# Tuning a nanobody against a PepSY domain protein

The target is a PepSY domain-containing protein from Pseudomonadota. Its site consists of a helix, nearby loops and a small part of a strand.

Target sequence: MKMKYTVITAAAAALIATAGLSAPALATGKMTCDAGPQASWKARAELEAALVTLGWTVKKSKVDGGCYEVYGTTPEGEQVEAYFHPVTLEKLLVSRRGKVLFRKQ

Starting nanobody (VHH): EVQLVESGGGLVQAGGSLRLSCAASGFTLSGYDMYWYRQAPGKQRVVVASISTRLNIYYSNSVKGRFTISRDNAKNTVYLQMNSLKPEDTAVYYCARVEWEGGRLVYHWGQGTQVTVSS

Predicted starting complex, target first:
């Protein structure tokens, strides 16, 4: 199973709509999302179900900074805070004690 | 063609039990994570339970302890045993094959089966 997609890094061409990347706190391990109206969001239970199915343990989830934030343990055993986009459920940021372990580019 | 056909729905009194079946065709069940959703009148379709290929299982809080998801890969079938049914369990129940693809969920839905729980 390969879930990799080619990240086409369009280096710096035209910045018309990278507004969602204006989140400043890269070093803090926290994130904000500009995900639009909540009517368009997938249910948080959908995220929890998907993560548990993938082998995560979910201790808690909540809305934080306009994102879904999950406290839990990855399938690899890391206890983390992880941030997901509430419309797409895409994994955006994973940290442990403020250190960034994963960031979607 | 991927097909999922649910059966076993019906009318039951509160406190009763039903067993739903989801017969899969067009793919080999053992390779896929499978989900049950339900949709009550006027409400969103919501996840009830899931079971992965490695038997990781999720239940929503509203059904935990009352419902049991299982799979029989030899019969290409997923089940939902529903016990201690309540009127709020009244809904159309859908089986789904759900795959995570890099930032979105991709769904293959069944036809649905009606469950009605009378008080």
């Amino acid at each position: 199973m390969k879930m990799k997609y080619t990240v086409i890094t369009a280096a710096a061409a035209a910045l018309i709509a990278t507004a969602g990347l204006s989140a400043p706190a890269l070093a803090t391990g926290k994130m904000t999302c500009d995900a639009g109206p909540q009517a368009s969001w997938k249910a948080r239970a959908e995220l929890e179900a998907a993560l548990v199915t993938l082998g995560w343990t979910v201790k808690k989830s909540k809305v934080d900074g306009g994102c879904y934030e999950v406290y839990g343990t990855t399938p690899e055993g890391e206890q983390v805070e992880a941030y997901f986009h509430p419309v797409t459920l895409e994994k955006l940021l994973v940290s442990r004690r403020g250190k960034v372990l994963f960031r979607k580019q | 063609e991927v097909q999922l056909v649910e059966s076993g729905g019906g009318l039951v009194q509160a406190g009763g039990s039903l067993r739903l079946s989801c017969a899969a065709s067009g793919f080999t069940l053992s390779g896929y994570d499978m989900y049950w959703y339900r949709q009550a009148p006027g409400k969103q379709r919501v996840v009830v339970a899931s079971i992965s290929t490695r038997l990781n299982i999720y239940y929503s809080n509203s059904v935990k302890g009352r419902f049991t998801i299982s799979r029989d890969n030899a019969k290409n079938t997923v089940y939902l045993q529903m016990n201690s049914l309540k009127p709020e369990d009244t809904a159309v129940y859908y089986c789904a094959r759900v795959e995570w693809e890099g930032g979105r969920l991709v769904y293959h839905w069944g036809q649905g089966t009606q469950v009605t729980v009378s008080s």

All structures and binding outcomes here come from computation, and none has been measured. Residues are numbered sequentially along each chain, not by an antibody scheme, and every mutation is in the binder.

At the start, the binder mainly grips the target helix, A45 to L54. Binder D33, Y35, S50, S52 and N56 surround target T53, while binder Y37 and Y107 hydrogen-bond to target E46. In the binder's CDR3 loop, W100 rests on target A50 and L89.

## 1. Positions 33, 102, 103 and 107

What happens when the starting design takes D33→L, G102→A, G103→A and Y107→H?

The variant is predicted to destabilize the complex severely, so the start remains the running best. Binder D33 lay against target T53, Y107 bonded to target E46, and both glycines skimmed the target loop around E90. No reliable pose emerges for the variant, and no single mutation can be blamed.

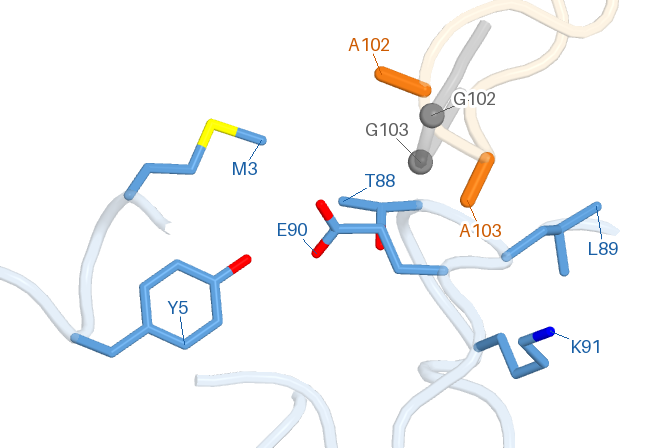
G103→A and G102→A, old side chains in gray and new in orange, with target residues including T88, L89, E90 and K91 in blue. Only one of the repeated predictions is pictured each time, with dashes for its possible hydrogen bonds; the text counts only contacts that most of the models share.

## 2. Position 56

How does N56→R in CDR2 fare?

It is predicted to destabilize the complex and is dropped. The asparagine packed on target T53, whereas the longer arginine lies on target G55. Binder Y35 also loses its packing on that threonine. A looser hold there may outweigh a new hydrogen bond from binder Y58 to target E48.

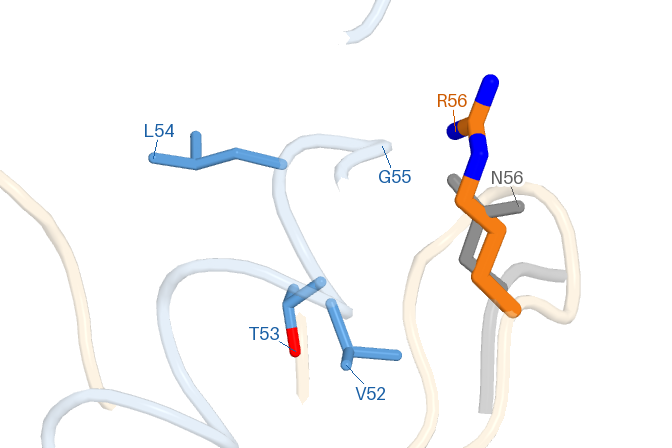
N56→R with target V52, T53, L54 and G55.

## 3. Positions 35 and 58

What follows from pairing Y35→V with Y58→W?

Strong destabilization is predicted. Binder Y35 packed on and hydrogen-bonded to target T53, while Y58 covered target E48, A49 and V52. Valine lacks tyrosine's reach and hydroxyl, and tryptophan needs more room. Either could matter, but the variant cannot be placed with confidence.

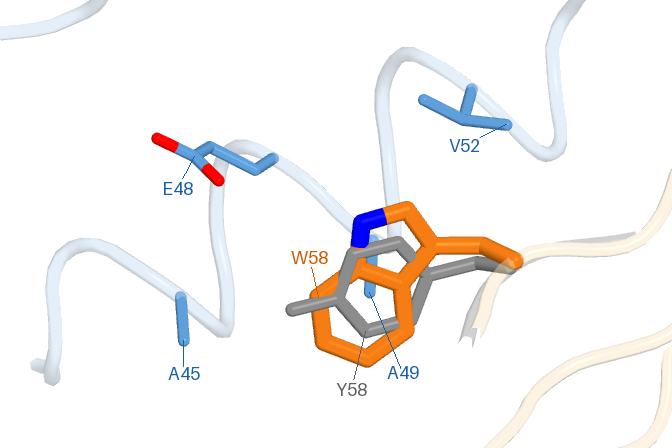
Y58→W, laid onto the earlier design's pose, with target A45, E48, A49 and V52.

## 4. Position 104

What does R104→P do in CDR3?

This mutation is predicted to stabilize the complex, and the variant becomes the running best. Arginine only grazed target T88, but proline packs on target E90. Binder W100 trades packing on target L89 for L51 and F84, and binder N56 gains a hydrogen bond to the target T53 backbone. Proline restricts its own backbone, so it may hold CDR3 in a shape that suits this surface.

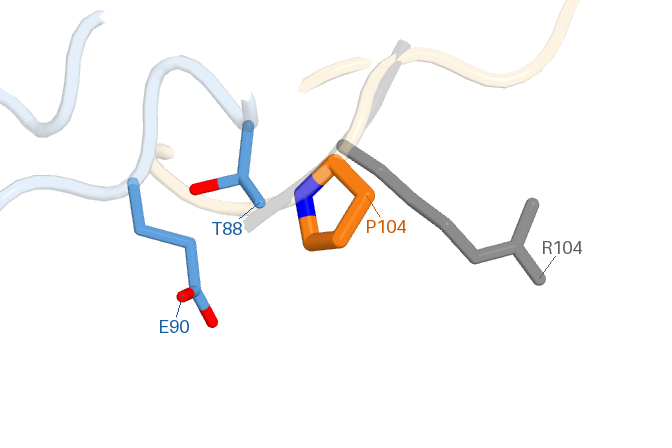
R104→P with target T88 and E90.

## 5. Positions 54 and 104

How does the complex respond to R54→G with P104→R?

The pair is predicted to destabilize it. Binder position 54 has no lasting target contact with either residue. At 104, packing on target E90 gives way to a light touch on T88, and binder W100 shifts from target L51 and F84 back to L89. This reversal suggests that losing proline is the main cost.

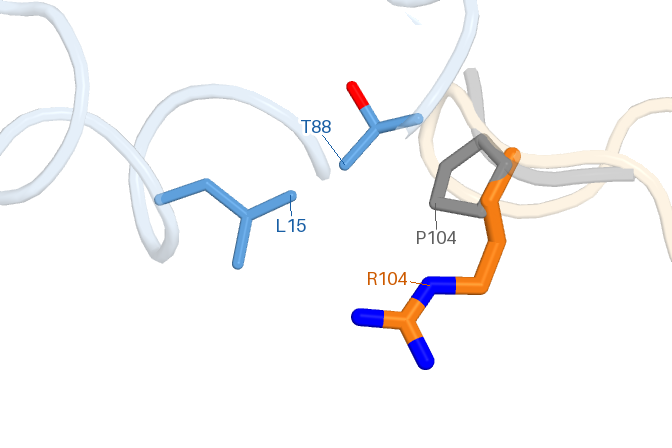
P104→R, with the old binder laid onto the new pose, and target L15 and T88.

## 6. Position 103

What is the effect of G103→N alone?

The prediction is a less stable complex. Glycine brushed target T88, L89 and E90, while asparagine brushes only T88, and binder L105 comes away from target L89. Glycine's small size or backbone freedom may let CDR3 settle against this target loop.

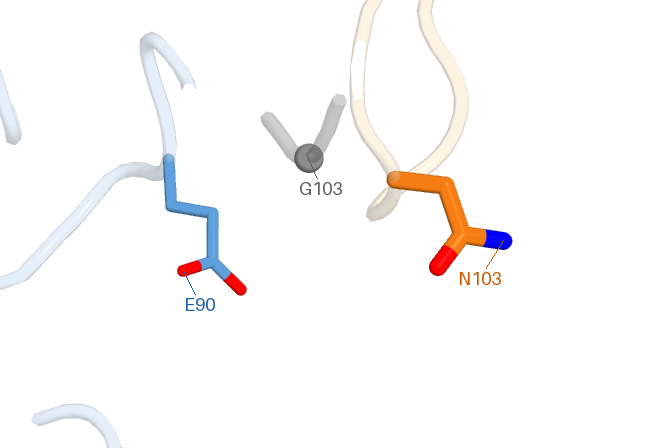
G103→N with target E90.

## 7. Positions 33 and 104

Do D33→N and P104→A help or hurt?

Together they are predicted to destabilize the complex. Binder N33 packs on target T53 as aspartate did, but A104 leaves target E90 and scarcely reaches T88. Binder N56 also loses its bond to the target T53 backbone. The missing proline is a plausible cause, though the lost charge at 33 could contribute.

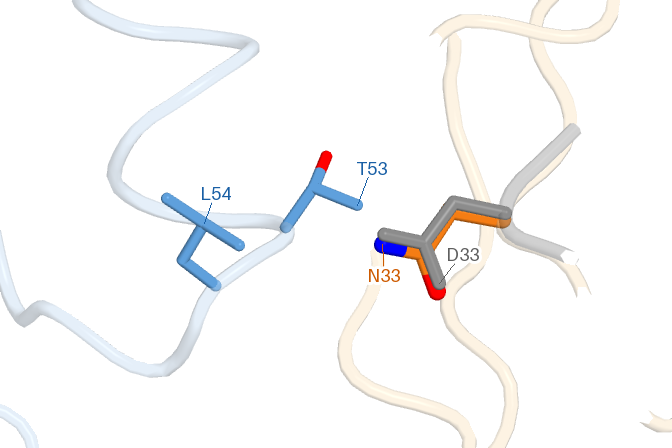
D33→N with target T53 and L54.

## 8. Positions 103 and 105

What if G103→N is combined with L105→T?

This variant is predicted to destabilize the complex greatly. Binder L105 spanned target K42, E46 and L89, whereas the shorter, polar threonine only skims target K42 and T88. Binder N103 makes no stable contact, and binder S50 and N56 lose their hydrogen bonds to target T53. The drop exceeds that for G103→N alone, suggesting that leucine's nonpolar bulk matters.

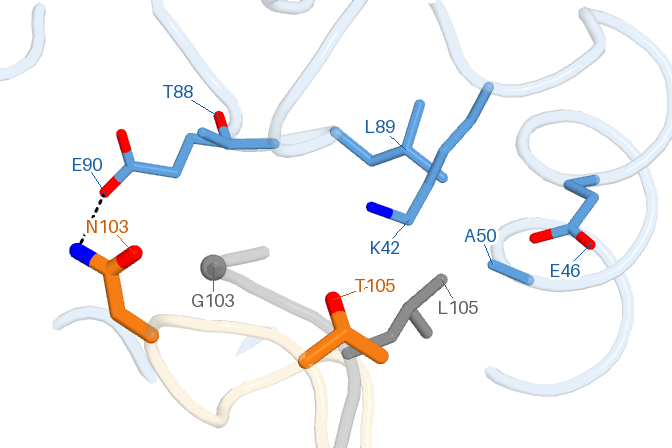
L105→T and G103→N with target K42, E46, A50, T88, L89 and E90.

## 9. Position 104

How does P104→Y compare with the running best?

Tyrosine is predicted to destabilize the complex, so proline stays. The new ring packs on target T88 instead of E90, and binder W100 again exchanges target L51 and F84 for L89. A larger side chain apparently cannot replace proline's fit or its constraint on the loop.

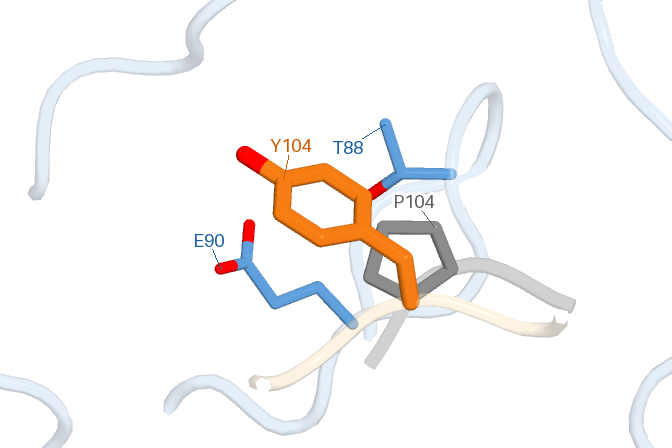
P104→Y with target T88 and E90.

## 10. Positions 58 and 104

What comes of Y58→F together with P104→R?

Destabilization is the predicted result. Binder F58 still covers target E48, A49 and V52, so that packing needs no hydroxyl. Binder R104, however, gives up target E90, and binder N56 loses its bond to the target T53 backbone. Position 104 seems the likelier cause, although the mutations are not separated.

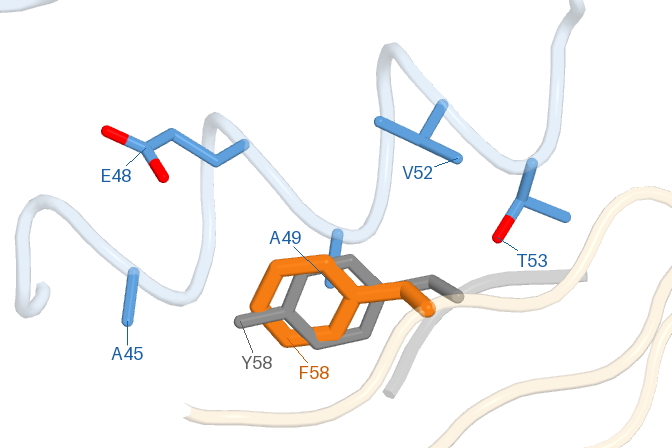
Y58→F with target A45, E48, A49, V52 and T53.

## 11. Positions 52, 56, 100 and 102

Where do S52→Y, N56→D, W100→P and G102→A lead?

They are predicted to destabilize the complex sharply, leaving no dependable pose. Binder W100 sat among target L47, A50, L51, L54 and F84 and hydrogen-bonded to the L89 backbone. Proline can neither fill that space nor donate that bond. The other mutations may also matter, since binder S52 and N56 touched target T53, and G102 shared a backbone hydrogen bond with target K91.

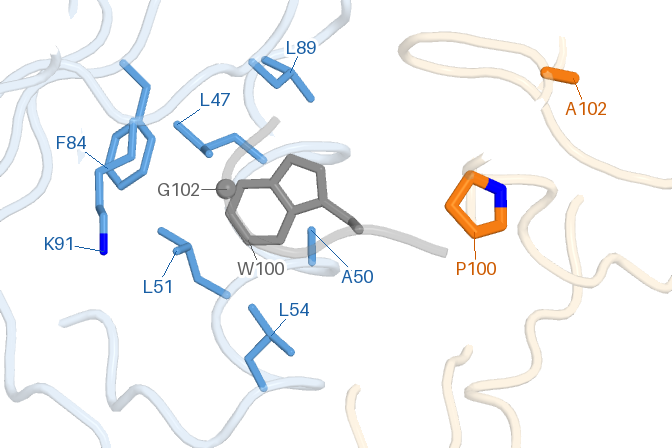
W100→P and G102→A, laid onto the earlier design's pose, with target L47, A50, L51, L54, F84, L89 and K91.

## 12. Positions 33 and 102

What do D33→S and G102→Y bring?

The pair is predicted to stabilize the complex, and both join P104 in the running best. Binder Y102 keeps the backbone bond to target K91, packs on target L54, W56 and K91, and hydrogen-bonds to W56. Meanwhile binder S33 hardly meets target T53, and binder N56 loses its bond to that residue's backbone. The tyrosine's added surface probably drives the gain, but it is not tested alone.

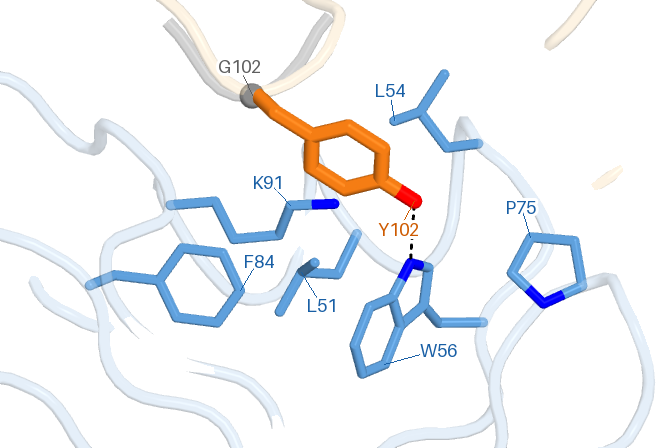
G102→Y with target L51, L54, W56, P75, F84 and K91.

## 13. Positions 35, 50, 56 and 100

How does a variant with Y35→K, S50→E, N56→M and W100→E behave?

A large destabilization is predicted, with no trustworthy pose. Binder Y35, S50 and N56 all met target T53, and binder W100 filled the nonpolar patch around target L51 and F84. Burying charges at 35, 50 and 100 would probably be costly, because charged groups must shed their water. Each mutation's share is unknown.

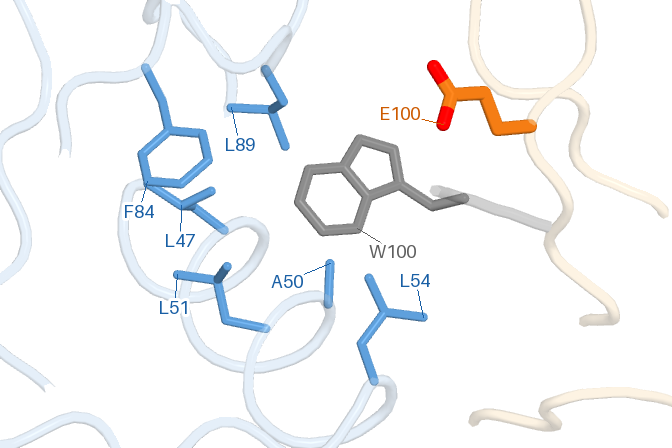
W100→E, laid onto the earlier design's pose, with target L47, A50, L51, L54, F84 and L89.

## 14. Position 35

What does Y35→A do by itself?

It is predicted to destabilize the complex heavily. Alanine still touches target T53, but the hydrogen bond is gone and the binder adopts a different pose. This suggests that the CDR1 tyrosine's ring and hydroxyl help set the binder's orientation on the helix.

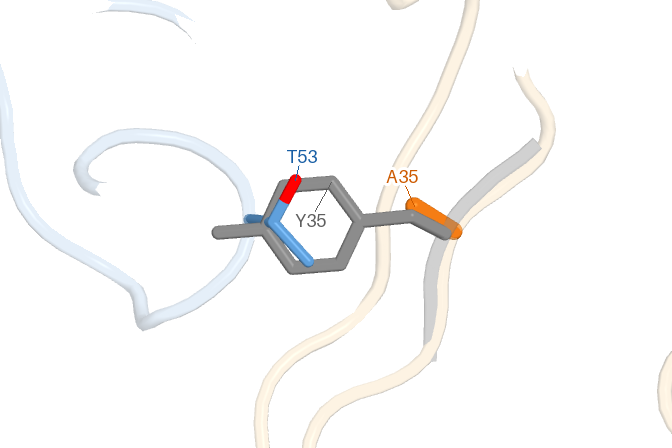
Y35→A, with the old binder laid onto the new pose, and target T53.

## 15. Positions 102 and 107

What results from Y102→F with Y107→A?

These mutations are predicted to destabilize the complex. Binder F102 retains the packing and backbone bond but lacks the hydrogen bond to target W56. Binder A107 no longer reaches target E46, and binder L105 slips off target K42 and L89. Either lost polar contact could account for the result.

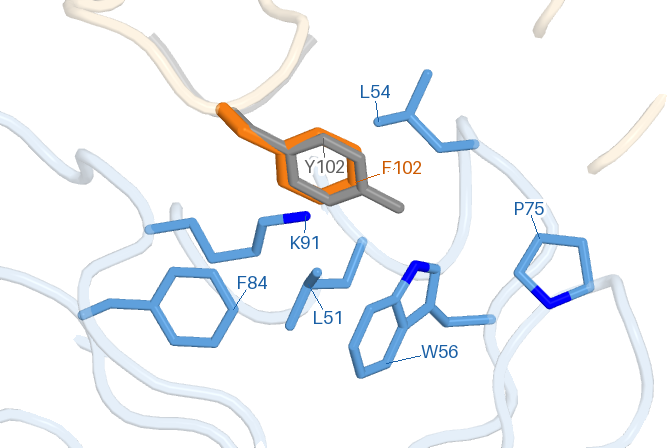
Y102→F with target L51, L54, W56, P75, F84 and K91.

## 16. Positions 33, 52, 56 and 107

How do S33→D, S52→G, N56→R and Y107→R fare together?

The set is predicted to stabilize the complex and is carried forward. Binder R107 replaces a hydrogen bond to target E46 with a salt bridge and packs on target K42, despite their like charges. Binder D33 regains packing on target T53, while G52 largely gives it up. Binder R56 rests on that threonine and bonds to the target G55 backbone.

Elsewhere, binder Y35 trades packing on target T53 for a bond to the target A50 backbone, and binder L105 gains a backbone bond with target T88. N56→R was unfavorable alone in an earlier design, so its effect may depend on neighbors such as the smaller G52, or the other mutations may outweigh it.

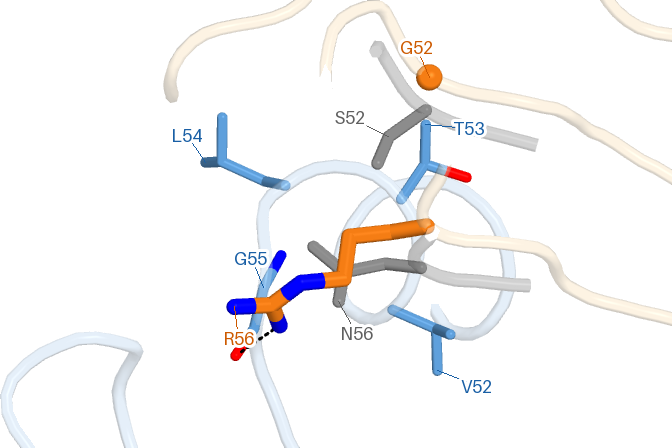
N56→R and S52→G with target V52, T53, L54 and G55.

## The resulting design

Variant 16 is the overall best, predicted to form a far more stable complex than the start, with a confidently modelled interface. It carries S52→G, N56→R, G102→Y, R104→P and Y107→R.

Final sequence: EVQLVESGGGLVQAGGSLRLSCAASGFTLSGYDMYWYRQAPGKQRVVVASIGTRLRIYYSNSVKGRFTISRDNAKNTVYLQMNSLKPEDTAVYYCARVEWEYGPLVRHWGQGTQVTVSS

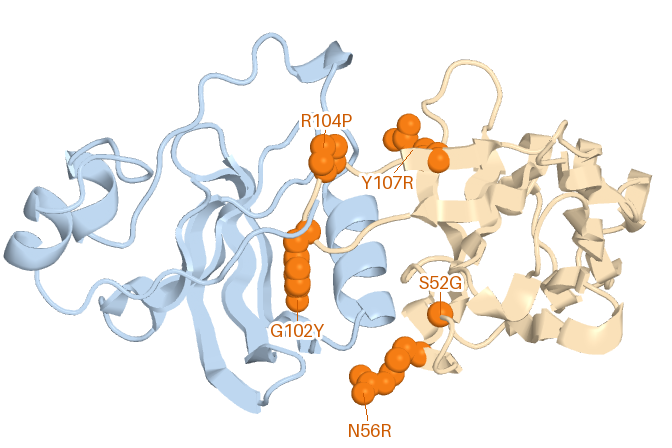
The whole final complex, target in pale blue and binder in pale orange, with side chains that differ from the start as orange spheres.

## What this target wants

In the binder's CDR3, the predictions favor large aromatics at 100 and 102: tryptophan on the nonpolar patch around target L51 and F84, and tyrosine against target L54, W56 and K91. They also favor glycine at 103, proline at 104 and leucine's bulk at 105. Position 107 appears to need a long partner for target E46, such as arginine or tyrosine.

Along the helix, the favored design keeps binder Y35 and meets target T53 with D33, a small hydroxyl at S50, and R56 alongside G52. Binder Y37 bonds to target E46, while binder V47 and the ring of Y58 cover the surface around target A49, though none of these three is varied alone.

The predictions argue against shrinking binder Y35 or L105 and against replacing G103 or P104. Less directly, because the evidence comes from combined mutations, they discourage removing W100, putting charges at 35, 50 or 100, and stripping the polar groups from 102 and 107.